Mutating a nanobody against a bacterial PIN-family toxin

The target is the PIN-family toxin component of a bacterial toxin-antitoxin system.

Target sequence: MRVVVDTNVFISAGLKENSPPETAIHLVAANHLFLKSTITEQELFVTLDRPRLMPLIDPRFRDWLRELMATAELVNITERIAACRDVRDDKFLELAVNGRADLIVTGDRDLLALNPFRGISIVTPADFVQSGGR

Starting nanobody (VHH): DVQLQASGGGSVQAGGSLRLSCVASQNISSFKLLGWYRQVPGSQRERVALIVNGLINYAGSVEGRFTISRDNAKNSIYLQMNNLKPEDSAVYYCRAYNYKSYWGQGTQVTVSS

Modelled complex:
Amino acid sequence: MRVVVDTNVFISAGLKENSPPETAIHLVAANHLFLKSTITEQELFVTLDRPRLMPLIDPRFRDWLRELMATAELVNITERIAACRDVRDDKFLELAVNGRADLIVTGDRDLLALNPFRGISIVTPADFVQSGGR
Amino acid sequence: DVQLQASGGGSVQAGGSLRLSCVASQNISSFKLLGWYRQVPGSQRERVALIVNGLINYAGSVEGRFTISRDNAKNSIYLQMNNLKPEDSAVYYCRAYNYKSYWGQGTQVTVSS
Repeated sequence: MRVVVDTNVFISAGLKENSPPETAIHLVAANHLFLKSTITEQELFVTLDRPRLMPLIDPRFRDWLRELMATAELVNITERIAACRDVRDDKFLELAVNGRADLIVTGDRDLLALNPFRGISIVTPADFVQSGGR
Repeated sequence: DVQLQASGGGSVQAGGSLRLSCVASQNISSFKLLGWYRQVPGSQRERVALIVNGLINYAGSVEGRFTISRDNAKNSIYLQMNNLKPEDSAVYYCRAYNYKSYWGQGTQVTVSS
């Protein structure tokens, strides 16, 4: 599957070992293809490098995630999407539509409320894990 | 590096059973993902059964027929395969993953109709 993962899922995975967010990203890393855009990748690493998060996230996890994202498919955004209550979340829909994603994994209630979006499933990390990452 | 040794494959009639074993060269009890995949020639490896952070997951085609388990004291994972069908014929690979993947060499399973 071609998978878009919300920034906060990656952050939550780094903060709590064995959590549904962490389990979900390892399932995707093991069996599927991560999609990224320039904007989503920049947001991820700017957020991870915040001083408040530095002591809370294992440096090994951060380094691994950089290597993982280097192998992700970079999607060129040609169609803009304006569908979220918080316009800052539109970037995940744009990535999913332009990247022909099968799935968006997110805990954001506003994104989840749009499920399905143009045939793209939007699920929580917990639901993704329960389905075995299908 | 972790080395995995798969065994237990063979030929059986449809409806039969096999038990696959995979022994790791070191402790894998804390690994994020342990599991079994299978591959038919010309196709990609597909998921069969996984243990991911302690949660067990099966492909729909094997659910109710296959059981994954592990023995941490023996650094081993197992796949009990019951009610085998011709479409289960493949090379079965074990996997241990902890930020990096390690694969067994594969063991052939052949199910005759």

The site on the target includes the helical residues Glu22, Thr23, His26, Leu27, Ala30, Asn31, Arg60, Phe61, Trp64 and Val129, and the loop residues Glu17, Asn18, Gly132 and Arg134. Numbering is sequential along each chain and follows no antibody scheme. Every structure and every effect on binding described here comes from computation, not experiment.

1. The starting nanobody is the current lead. L55V shortens a CDR2 leucine that grazes target Val129. Predicted affinity is essentially unchanged, and the mutation is not kept. Val55 rests against target Thr23 in a shifted pose, where contacts gained and lost elsewhere may cancel out.

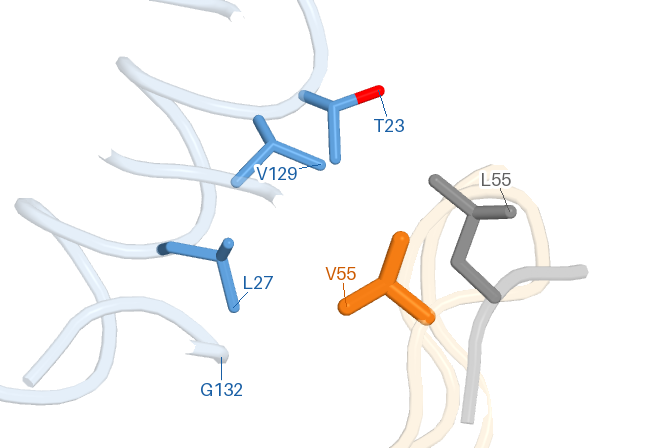
L55V is shown with target Thr23, Leu27, Val129 and Gly132, the old side chain in gray, the new in orange and target residues in blue. Each close-up shows one of several predicted models, with close polar atoms joined by dashes; some don't hold up in repeat predictions, and the text doesn't count them.

2. K32Y and N53Y introduce tyrosines into CDR1 and CDR2. Lys32 forms salt bridges with target Glu17 and Glu22, while Asn53 hydrogen-bonds to target Glu22 and Thr23. Predicted affinity falls sharply. The mutant cannot be placed reliably on the target; lost charge pairing or added bulk could be responsible.

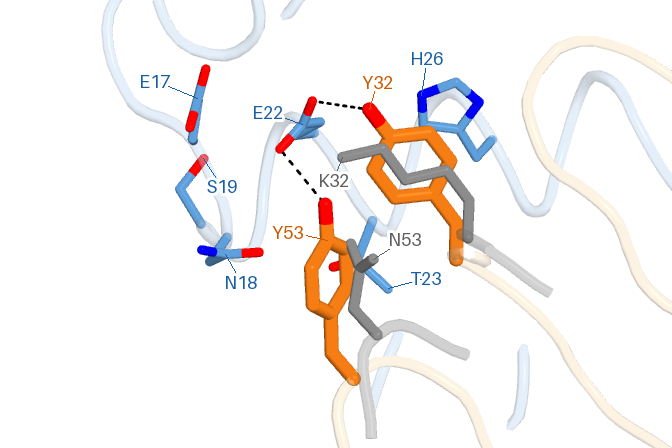
K32Y and N53Y with target Glu17, Asn18, Glu22, Thr23 and His26.

3. N53Q adds a methylene to the asparagine that touches target Asn18 and hydrogen-bonds to Glu22 and Thr23. The mutant is a poorer predicted binder. Gln53 hydrogen-bonds to target Asn18 and Thr23 but loses Glu22, suggesting that the shorter amide has the more suitable reach.

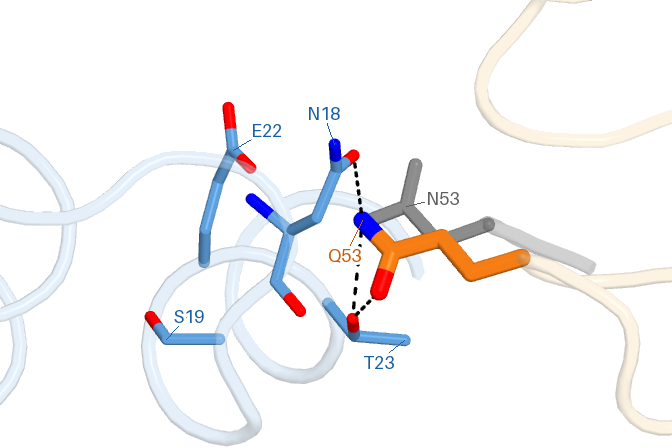
N53Q with target Asn18, Ser19, Glu22 and Thr23.

4. Y97F removes the hydroxyl from a CDR3 tyrosine that lies against target His26 and hydrogen-bonds to it. Predicted affinity rises, and this mutant becomes the current lead. Phe97 contacts both His26 and Trp64 of the target, so added aromatic packing may outweigh the lost bond. Changes elsewhere could also contribute: binder Arg47, for example, replaces Tyr37 as the hydrogen-bond partner of target Asn31.

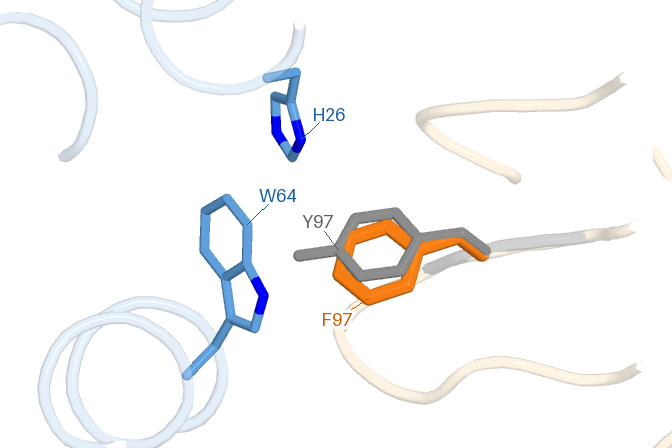
Y97F with target His26 and Trp64, the old binder overlaid on the new pose.

5. V52D puts a carboxylate where a CDR2 valine sits against target His26 and Leu27, and N98Q lengthens a CDR3 residue that brushes target Arg60. The result is a far poorer predicted binder, with no dependable model of the complex. Burying a charge beside leucine is a plausible cause, though neither mutation is tested alone.

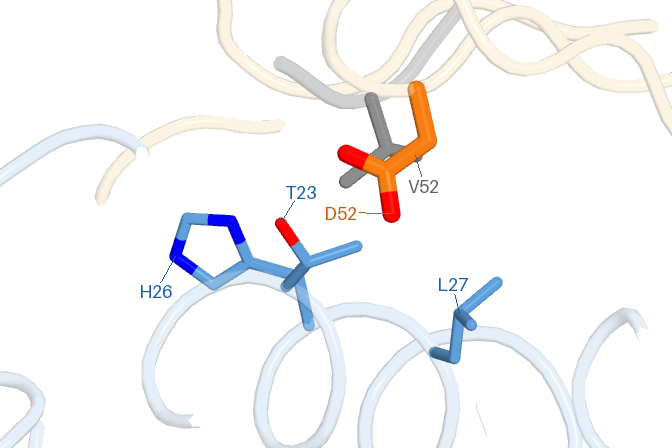
V52D with target Thr23, His26 and Leu27.

6. V52P replaces the same valine, while N53S shortens the asparagine bonded to target Glu22 and Thr23. Predicted affinity falls steeply, and no convincing pose emerges. Proline may distort CDR2, or serine may not reach the asparagine's partners.

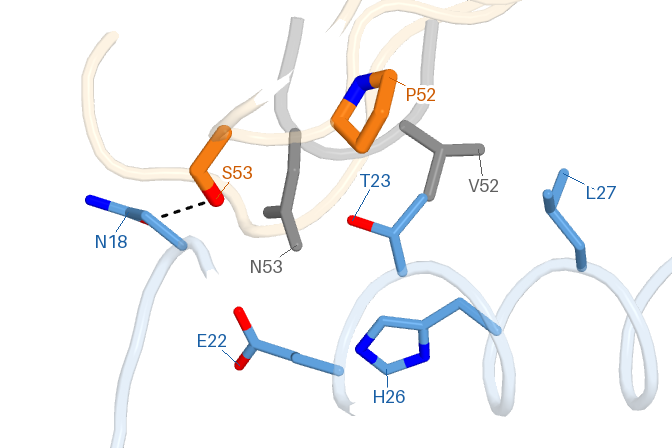
V52P and N53S with target Asn18, Glu22, Thr23, His26 and Leu27.

7. K32A trims the lysine that pairs with target Glu17 and Glu22 and leans on His26. This mutant is a much poorer predicted binder, and its placement is uncertain. As a lone mutation, it shows that Lys32 matters in the model, probably because its long, positive side chain complements the acidic patch.

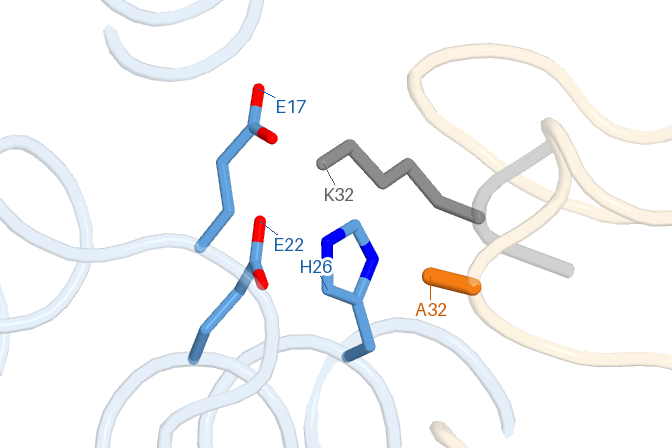
K32A with target Glu17, Glu22 and His26.

8. L50P changes a CDR2 leucine in marginal contact with target Ala30 and Asn31, and N53D makes the partner of target Glu22 and Thr23 acidic. A large fall in predicted affinity follows, with no trustworthy pose. Aspartate may repel target Glu22, and proline may disrupt the nanobody's backbone, but their effects cannot be separated.

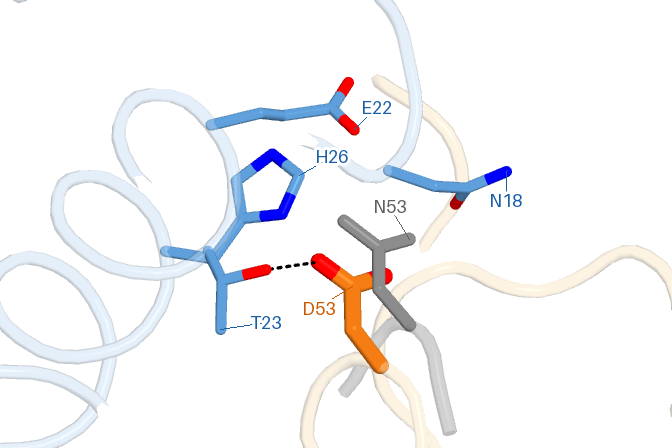
N53D with target Asn18, Glu22, Thr23 and His26.

9. Y99Q replaces a CDR3 tyrosine that hydrogen-bonds to target Glu22 and nestles among His26, Arg60, Phe61 and Trp64. Predicted affinity falls far below that of the current lead. No reliable complex is obtained, perhaps because a flexible amide cannot supply the ring's broad packing surface.

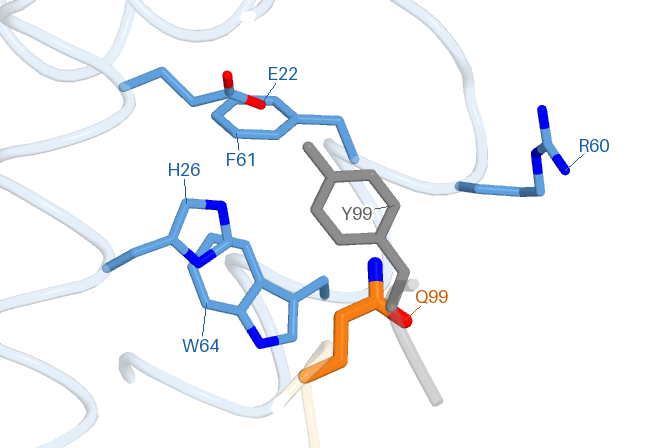
Y99Q with target Glu22, His26, Arg60, Phe61 and Trp64.

10. V52S swaps the valine against target His26 and Leu27 for a small polar residue, and Y58W enlarges a CDR2 residue whose backbone hydrogen-bonds to target Arg134. The pair gives a much poorer predicted binder, without a clear binding mode. Lost nonpolar packing would fit all the Val52 replacements, but each comes with another mutation.

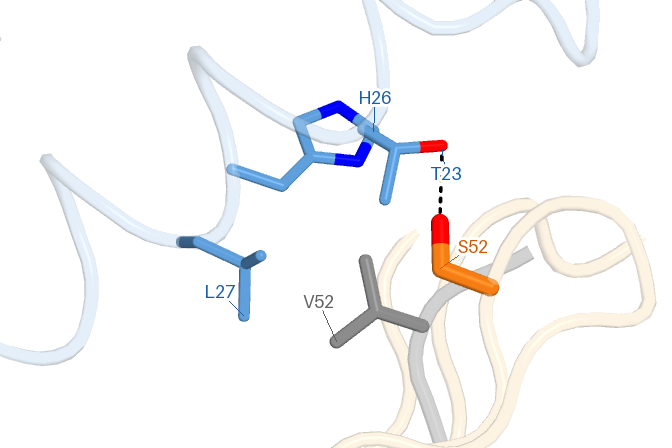
V52S with target Thr23, His26 and Leu27.

11. Y99N substitutes a short amide for the ring lodged among target His26, Arg60, Phe61 and Trp64. Predicted affinity falls heavily, and the pose is unresolved. As with glutamine, lost aromatic packing is the likely cause.

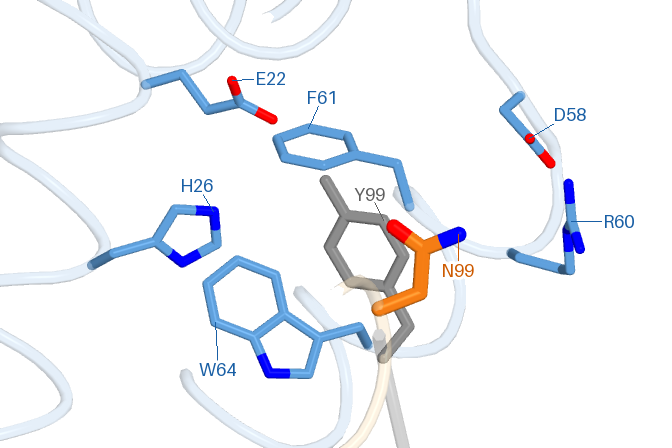
Y99N with target Glu22, His26, Arg60, Phe61 and Trp64.

12. A59S adds a hydroxyl to a CDR2 alanine with no persistent target contact. Predicted affinity holds about level, so the current lead stays. Ser59 also lacks a lasting partner, which probably explains the indifference.

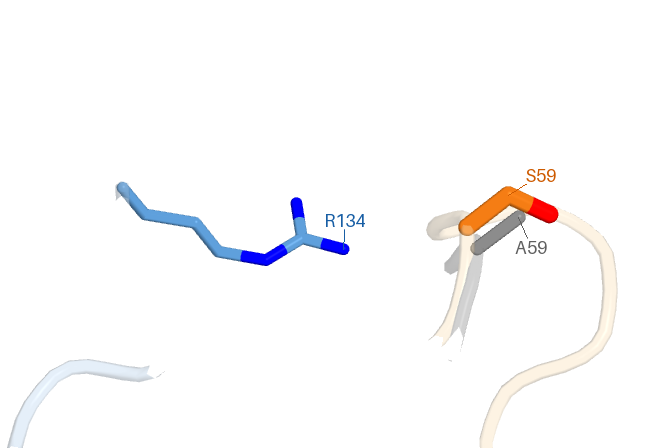
A59S with target Arg134.

13. N57T alters a CDR2 asparagine that touches target Leu27 and hydrogen-bonds to the backbone of Gly132. The mutant is a better predicted binder, and N57T joins Y97F in the current lead. Thr57 only skims target Leu27, Asn31 and Gly132, so its own contacts do not explain the gain. The benefit may be indirect: although some other contacts lapse, binder Asn53 now packs against target Thr23, binder Leu55 meets target Gly132, and binder Tyr99 hydrogen-bonds to target His26.

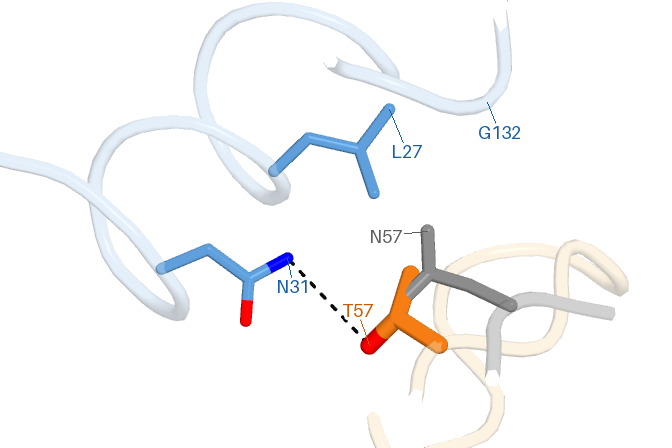
N57T with target Leu27, Asn31 and Gly132.

14. L55V shortens the leucine now resting on target Leu27 and Gly132, while S101T adds a methyl to a CDR3 serine without consistent target contact. Predicted affinity rises, and both mutations enter the current lead. Val55 keeps the same partners and Thr101 gains none, leaving the rise unexplained by contacts. L55V was neutral in the starting nanobody, but its surroundings have since changed, so neither mutation can take sole credit.

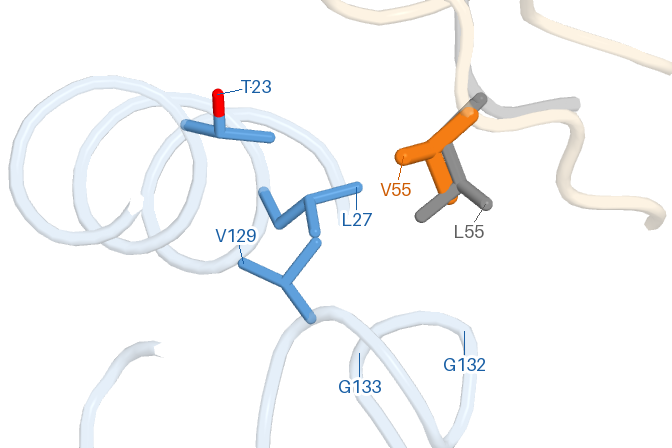
L55V with target Thr23, Leu27, Val129, Gly132 and Gly133.

15. Y99K puts a positive charge in place of the tyrosine that hydrogen-bonds to target His26 and packs with it, Arg60, Phe61 and Trp64. The mutant is a far poorer predicted binder. Lys99 forms salt bridges with target Glu17 and Asp58 and still touches Arg60, but leaves His26, Phe61 and Trp64. The new charge pairs apparently cannot replace the aromatic packing.

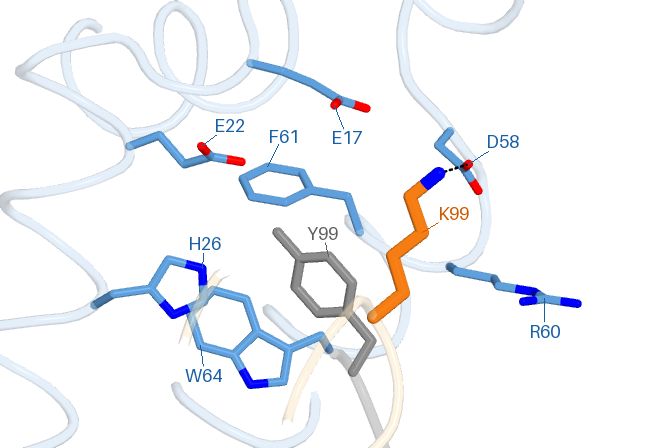
Y99K with target Glu17, His26, Asp58, Arg60, Phe61 and Trp64.

The best design is mutant 14, carrying L55V, N57T, Y97F and S101T. It is a far better predicted binder than the starting nanobody, and its interface is modelled with confidence.

Final sequence: DVQLQASGGGSVQAGGSLRLSCVASQNISSFKLLGWYRQVPGSQRERVALIVNGVITYAGSVEGRFTISRDNAKNSIYLQMNNLKPEDSAVYYCRAFNYKTYWGQGTQVTVSS

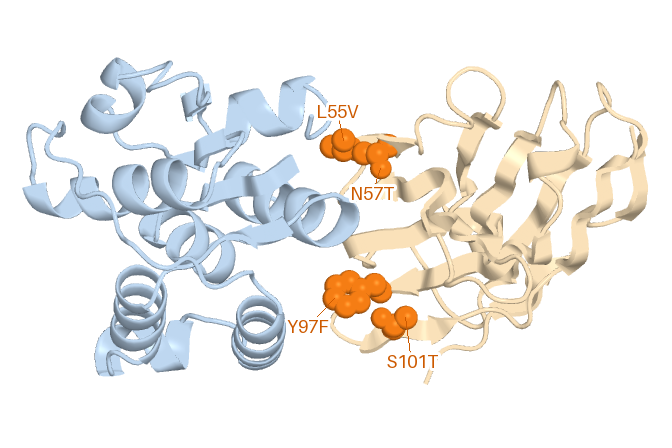
The final complex, with the target in pale blue, the binder in pale orange and side chains that differ from the start as orange spheres.

The predictions favor a binder that matches both the acidic and the aromatic parts of this site. Single mutations support lysine at binder position 32, facing target Glu17 and Glu22, and asparagine over glutamine at 53, facing target Glu22 and Thr23. They also support tyrosine at 99, amid target His26, Arg60, Phe61 and Trp64, phenylalanine over tyrosine at 97, beside target Trp64, and threonine over asparagine at 57.

With less certainty, the predictions favor compact nonpolar residues at binder positions 52 and 55, against target Leu27. In the final model, the binder's framework also takes part, with Arg47 hydrogen-bonding to target Asn31 and Glu63 pairing with target Arg134. The predictions argue against trimming binder Lys32 or trading the ring of Tyr99 for an amide or a lysine, even one that gains salt bridges. Prolines or acidic residues in the contacting part of CDR2 also look unfavorable, though that evidence comes only from paired mutations.